Interviewer: The target is the DUF3958 family protein from Listeria fleischmannii.

Target sequence: MVTWQELHEEEREWVAKVENNEFVQWKIEEIKEEYADHFGRSLRFIQRLEEQFHGHHHPHIYHQAMEEMIHHSRDMVYDLEYMQENLKRENVRFRQELDDISHHKRIVSYQEERGSRL

Starting binder: MLERARRVAEAEKRLYRRILESLEELRAAGEGVDEEDREILRRLVRGDPSVDASAEGMVRAVERLMRLRGR

Here is the predicted structure of the unmutated complex.
């Protein structure tokens, strides 16, 4: 038999899971922004150097570096977005568990109230 | 994801090293190469955390993220 107090303790554990899940999602968004800024600055820097020295030296080195950097950046963003999607699905599951526990607490509370009114 | 972040950081350092070597050759050939640009590249090659959003800084951010998710 599950008591109201046991359900309450379980509910608190799920609330903590939801809060951690949402905090991690927020951190992922922050990291995506920081990486995009880094990538943008790096590409502009390399492109400026390429234009400054075009025709004087191996221009393919700068083009290759920019292409590789674009591919690496896309891979990192994809991984972060994949984790974020998993966390969003996890959030839905956690909130469903909270709803179930909240409903169960109401049932147990009602049963205790009915027993007392006799 | 941490392994990809590490591979990306190392690949970025190699790219910056090739660019720095190109600038050194241009400088030796008498081209006007900005000293500040060379210094930026040296820091990027080392992964210096004093450079905003350095490749090493991004690896550490991902490490912290993975620890948070493990809770």
């Amino acid at each position: 038999m599950v008591t109201w107090q046991e359900l309450h303790e379980e509910e608190r554990e799920w609330v903590a899971k939801v809060e951690n899940n949402e905090f991690v999602q927020w951190k992922i968004e922050e990291i995506k922004e920081e990486y995009a800024d880094h990538f943008g600055r790096s590409l502009r820097f390399i492109q400026r150097l390429e234009e400054q020295f075009h025709g004087h030296h191996h221009p393919h080195i700068y083009h290759q570096a920019m292409e590789e950097m674009i591919h690496h950046s896309r891979d990192m963003v994809y991984d972060l977005e994949y984790m974020q999607e998993n966390l969003k699905r996890e959030n839905v599951r956690f909130r469903q568990e909270l709803d179930d526990i909240s409903h169960h607490k109401r049932i147990v509370s009602y049963q205790e109230e009915r027993g007392s009114r006799l | 994801m941490l392994e990809r972040a590490r591979r990306v950081a190392e690949a970025e350092k190699r790219l910056y090293r090739r660019i720095l070597e190109s600038l050194e050759e241009l400088r030796a050939a008498g081209e006007g190469v900005d000293e500040e640009d060379r210094e930026i590249l040296r820091r990027l090659v080392r992964g210096d955390p004093s450079v905003d959003a350095s490749a090493e800084g991004m690896v550490r951010a991902v490490e912290r993220l993975m620890r948070l998710r493990g809770r």

Designer: All structures here, and all verdicts on whether binding rises, falls or holds, are computed rather than measured.

Interviewer: After E to Q at position 25, in the binder's first helix, how well does it bind?

Designer: Probably about as well as before. E25 only grazes target H57, and glutamine makes no lasting contact, so the charge seems dispensable. The starting design remains the baseline.

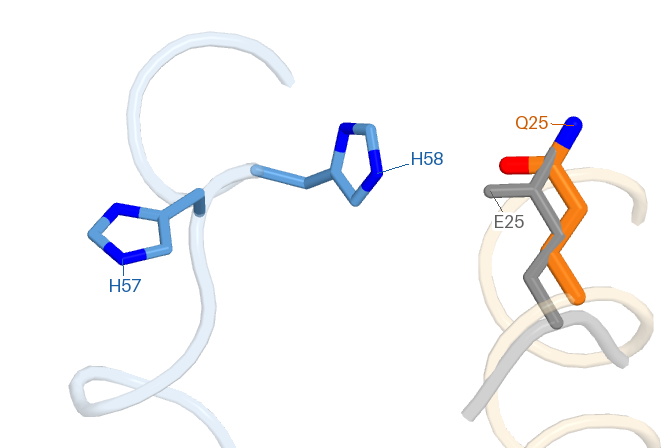
E to Q at position 25 near target H57 and H58, with the old side chain gray, the new one orange and target residues blue. Here and below, any dashes link polar atoms that lie close in one sampled model; a bond that most other predictions lack is treated as absent in the text.

Interviewer: Does A to M at position 53, in the loop before helix 3, weaken or strengthen binding?

Designer: It strengthens predicted binding. Alanine packs against target H38 and hydrogen-bonds to it through the backbone. Methionine keeps both interactions and also reaches target E34, so the extra surface covered may explain the gain. This becomes the baseline.

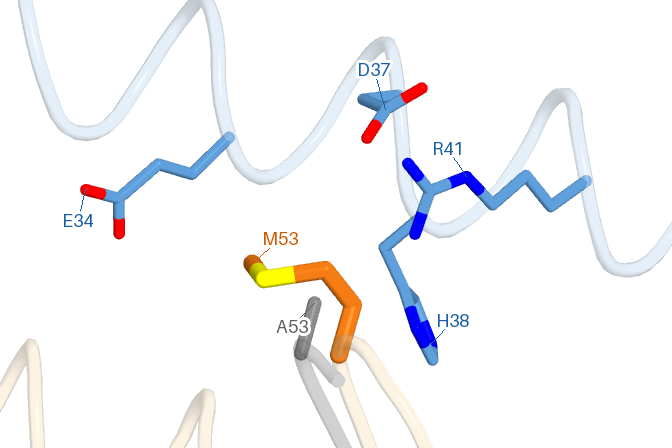
A to M at position 53, with target E34, D37, H38 and R41.

Interviewer: Do D to E at position 52, in that loop, and G to F at position 57, in helix 3, together raise, lower or preserve binding?

Designer: They raise it, by prediction. Position 52 loses its salt bridge to target R41 and just brushes H38. Glycine 57 makes no steady contact, whereas phenylalanine lies against target E34, Y35 and H38. The ring plausibly fills empty space, but neither mutation appears alone, so the credit is unassigned. Both enter the baseline.

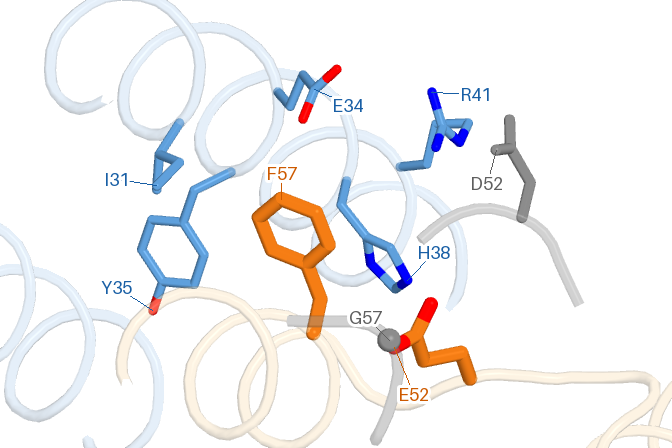
D to E at position 52 and G to F at position 57, with target E34, Y35, H38 and R41.

Interviewer: Does the binder bind better with A to G at position 11, in helix 1, and R to H at position 71, its last residue?

Designer: No, it is predicted to bind worse. A11 rests on target H72, which glycine hardly reaches, while neither residue at 71 engages the target steadily. Glycine removes a methyl group and tends to loosen helices, a possible cause that this pair cannot isolate.

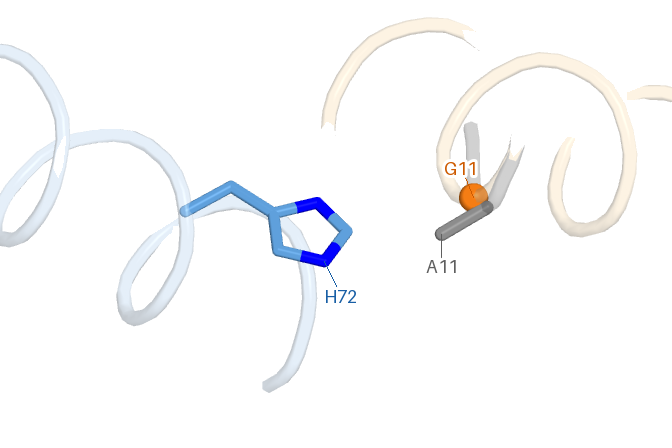
A to G at position 11, with target H72.

Interviewer: For Y to F at position 16, in helix 1, which way does binding move?

Designer: Downward, in the model. Tyrosine packs against target I46, and phenylalanine keeps that and adds M69, so these contacts don't explain the drop. The missing hydroxyl may matter: it can hydrogen-bond to target S42, as in the starting design, though that bond isn't steady in the baseline.

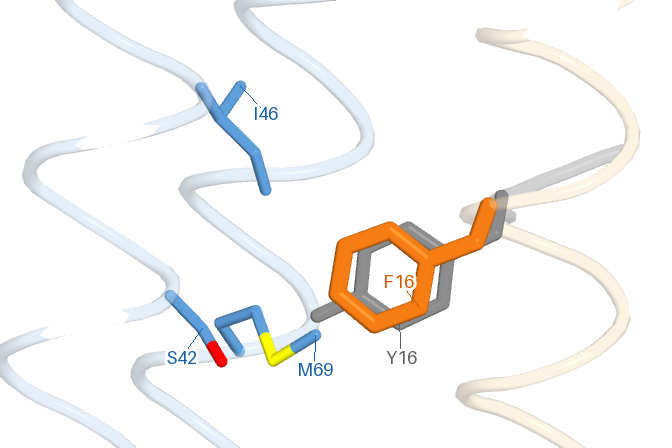
Y to F at position 16, with target S42, I46 and M69.

Interviewer: How does it bind after L to R at position 41, in helix 2?

Designer: Probably far less well. Leucine sits against target F45, and arginine finds no stable partner. Binder L23, E31 and G32 also lose interactions with target F53, H56 and Q52, respectively. A charge in this hydrophobic spot seems to unsettle the surrounding interface.

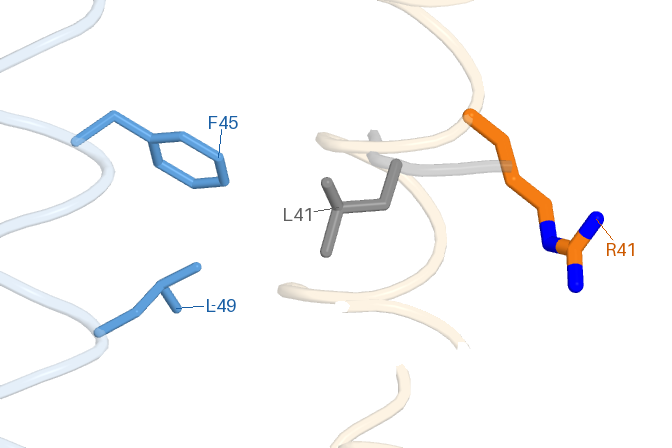
L to R at position 41, with target F45 and L49.

Interviewer: Does L to I at position 15, in helix 1, weaken or strengthen binding?

Designer: Neither; predicted binding is steady. Leucine packs against target A65 and E68, and isoleucine covers those plus M69. The site apparently accepts either shape of this hydrophobic side chain. The baseline keeps leucine.

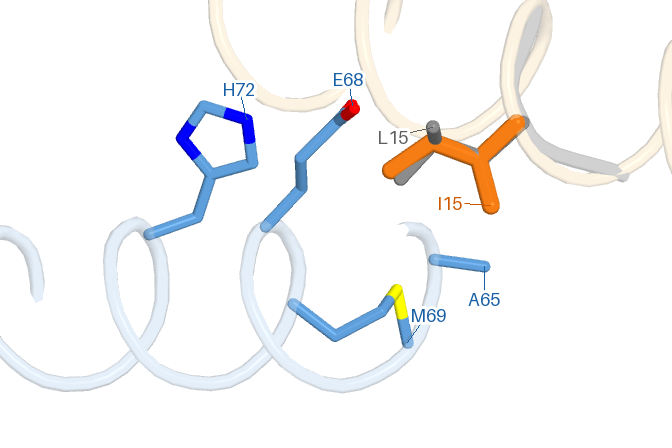
L to I at position 15, with target A65, E68, M69 and H72.

Interviewer: And does E to A at position 25 raise, lower or preserve it?

Designer: It is expected to preserve it. In the current baseline E25 hydrogen-bonds to target H58, and alanine gives that up at no evident cost. Like the glutamine design, this suggests a position that contributes little. The baseline is unchanged.

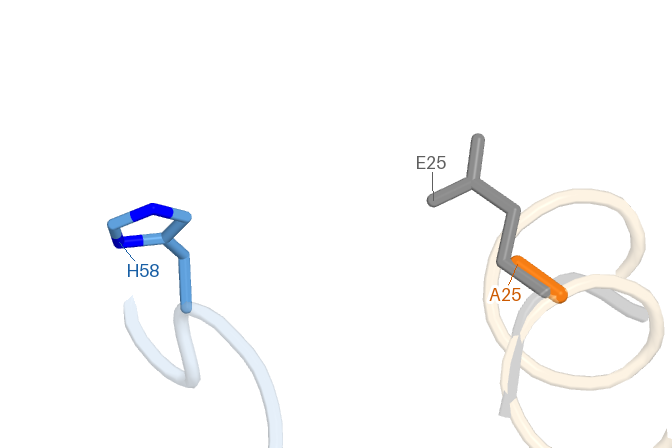
E to A at position 25, with target H58.

Interviewer: Is binding better with R to K at position 4 and Y to S at position 16, both in helix 1?

Designer: No, the prediction is worse. Lysine retains arginine's salt bridges to target D75 and D79, but serine loses tyrosine's contact with I46. I suspect the serine, since phenylalanine there also fares worse, though the lysine could contribute.

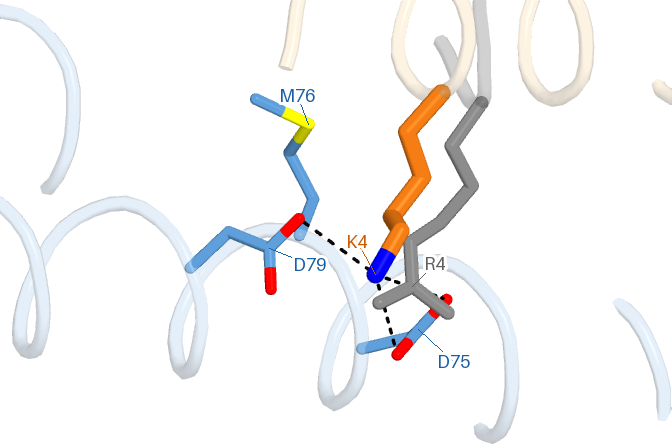
R to K at position 4, with target D75, M76 and D79.

Interviewer: Which direction does M to L at position 58, in helix 3, take binding?

Designer: Downward: modelled binding deteriorates. Methionine spans target Y35, M76 and L80, while leucine misses L80. Both are hydrophobic, so this pocket probably favors the longer, more flexible chain.

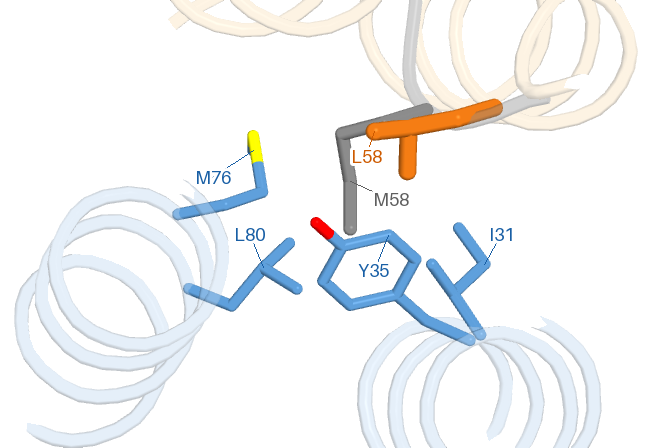
M to L at position 58, with target I31, Y35, M76 and L80.

Interviewer: After A to D at position 5, in helix 1, how well does it bind?

Designer: Probably much less well. Alanine lightly touches target M76. Aspartate presses a charge against that nonpolar side chain and comes close to the negative target D79. Repulsion and the cost of shedding water likely both count against it.

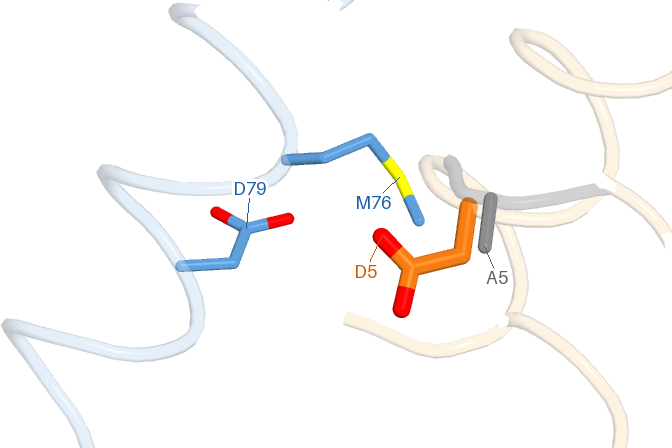
A to D at position 5, with target M76 and D79.

Interviewer: Do L to V at position 68, in helix 3, and R to W at position 71 weaken or strengthen binding?

Designer: They weaken it, computationally. Valine still meets target F23 but loses leucine's backbone hydrogen bond to N20. Tryptophan reaches target M83 and L87, where arginine has no steady contact. Valine suits helices less well, which might offset that added packing, but either mutation could be responsible.

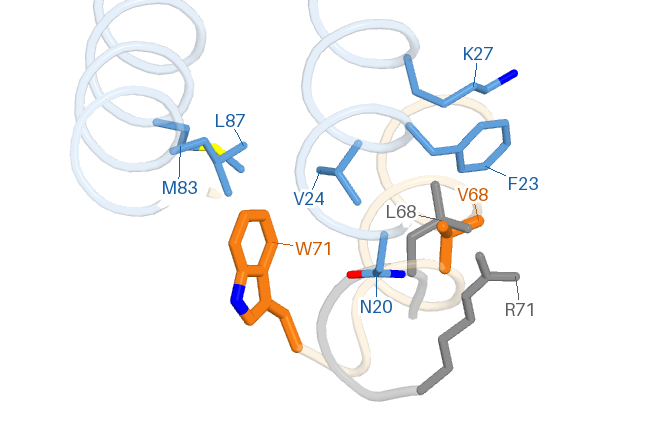
L to V at position 68 and R to W at position 71, with target N20, F23, M83 and L87.

Interviewer: Does L to S at position 65, also in helix 3, raise, lower or preserve binding?

Designer: It lowers predicted binding. Leucine nestles among target I28, I31 and M83, whereas serine only skims K27 and I31. A small polar residue presumably leaves that oily patch poorly covered.

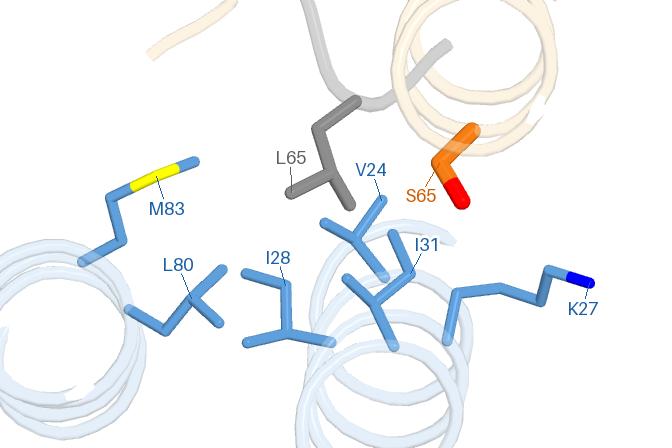
L to S at position 65, with target K27, I28, I31 and M83.

Interviewer: Does it bind better with M to T at loop position 53?

Designer: Yes, better in the prediction. With E52 and F57 present, methionine no longer has a steady target contact. Threonine only grazes target H38, but neighboring binder S54 gains a hydrogen bond to that histidine. The benefit may be indirect, through how the loop sits, and the best residue here may depend on its neighbors. This is the new baseline.

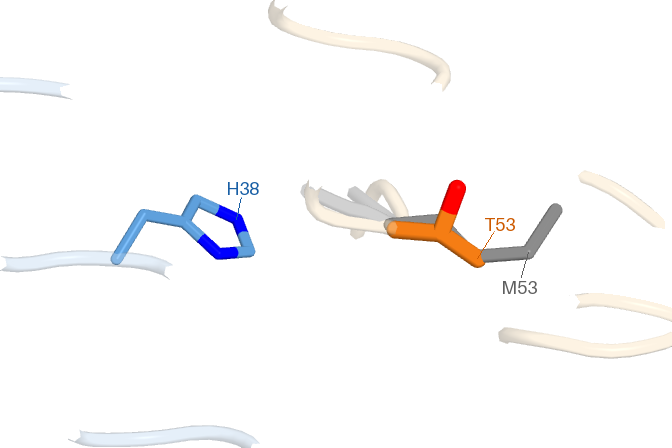
M to T at position 53, with target H38.

Interviewer: With I to T at position 19 and L to M at position 23, both in helix 1, which way does binding go?

Designer: Sharply downward, as computed. I19 packs against target I46 and Y62, while threonine contacts L49 and F53 instead. Position 23 stays on target F53. A smaller, polar residue at 19 may let the helix shift, although the effects of the two mutations can't be separated.

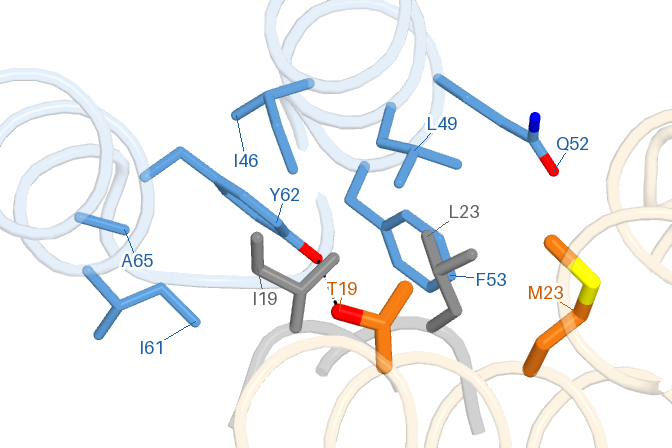
I to T at position 19 and L to M at position 23, with target I46, L49, F53 and Y62.

Interviewer: How well does it bind after L to R at position 26, in helix 1?

Designer: Probably about as well as before. Leucine touches target F53 and H56, and arginine keeps only F53. Its long nonpolar stem may stand in for leucine while the charge points toward water. The baseline keeps leucine.

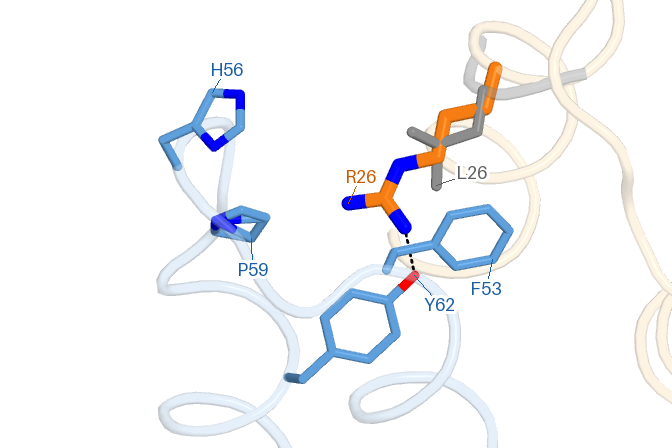
L to R at position 26, with target F53, H56, P59 and Y62.

Interviewer: Which design is best overall?

Designer: The one with D to E at position 52, A to T at position 53 and G to F at position 57. It is predicted to bind far better than the start, with a confidently modelled interface.

Final binder: MLERARRVAEAEKRLYRRILESLEELRAAGEGVDEEDREILRRLVRGDPSVETSAEFMVRAVERLMRLRGR

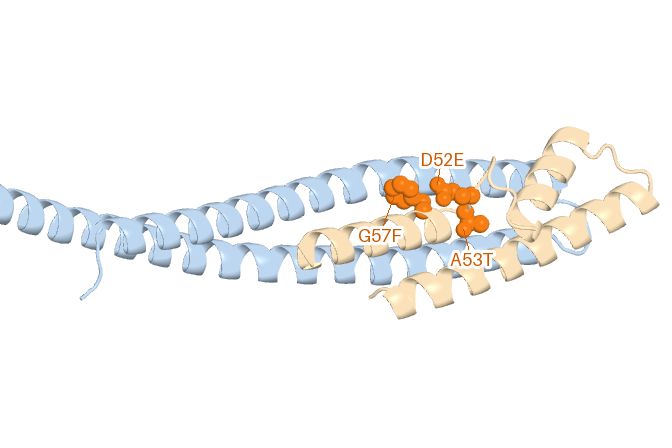
The final complex, with the target pale blue, the binder pale orange and side chains that differ from the start as orange spheres.

Interviewer: What does this target want from a binder?

Designer: The predictions favor hydrophobic side chains fitted along its helices: leucine at binder position 41 against target F45, methionine at 58 reaching L80, and leucine at 65 against I28, I31 and M83. Tyrosine is preferred at 16, and leucine or isoleucine serves at 15. Paired mutations suggest, less firmly, keeping A11, I19 and L68.

Around target E34, Y35 and H38, they favor binder E52 and F57 together, with T53 and a hydrogen-bonding S54. Positive binder residues at 4 and 18 complement target D75, D79 and E68, while positions 25 and 26 tolerate change.

They disfavor a negative charge at binder position 5, arginine at 41, and small polar residues where the binder covers the target's hydrophobic patches.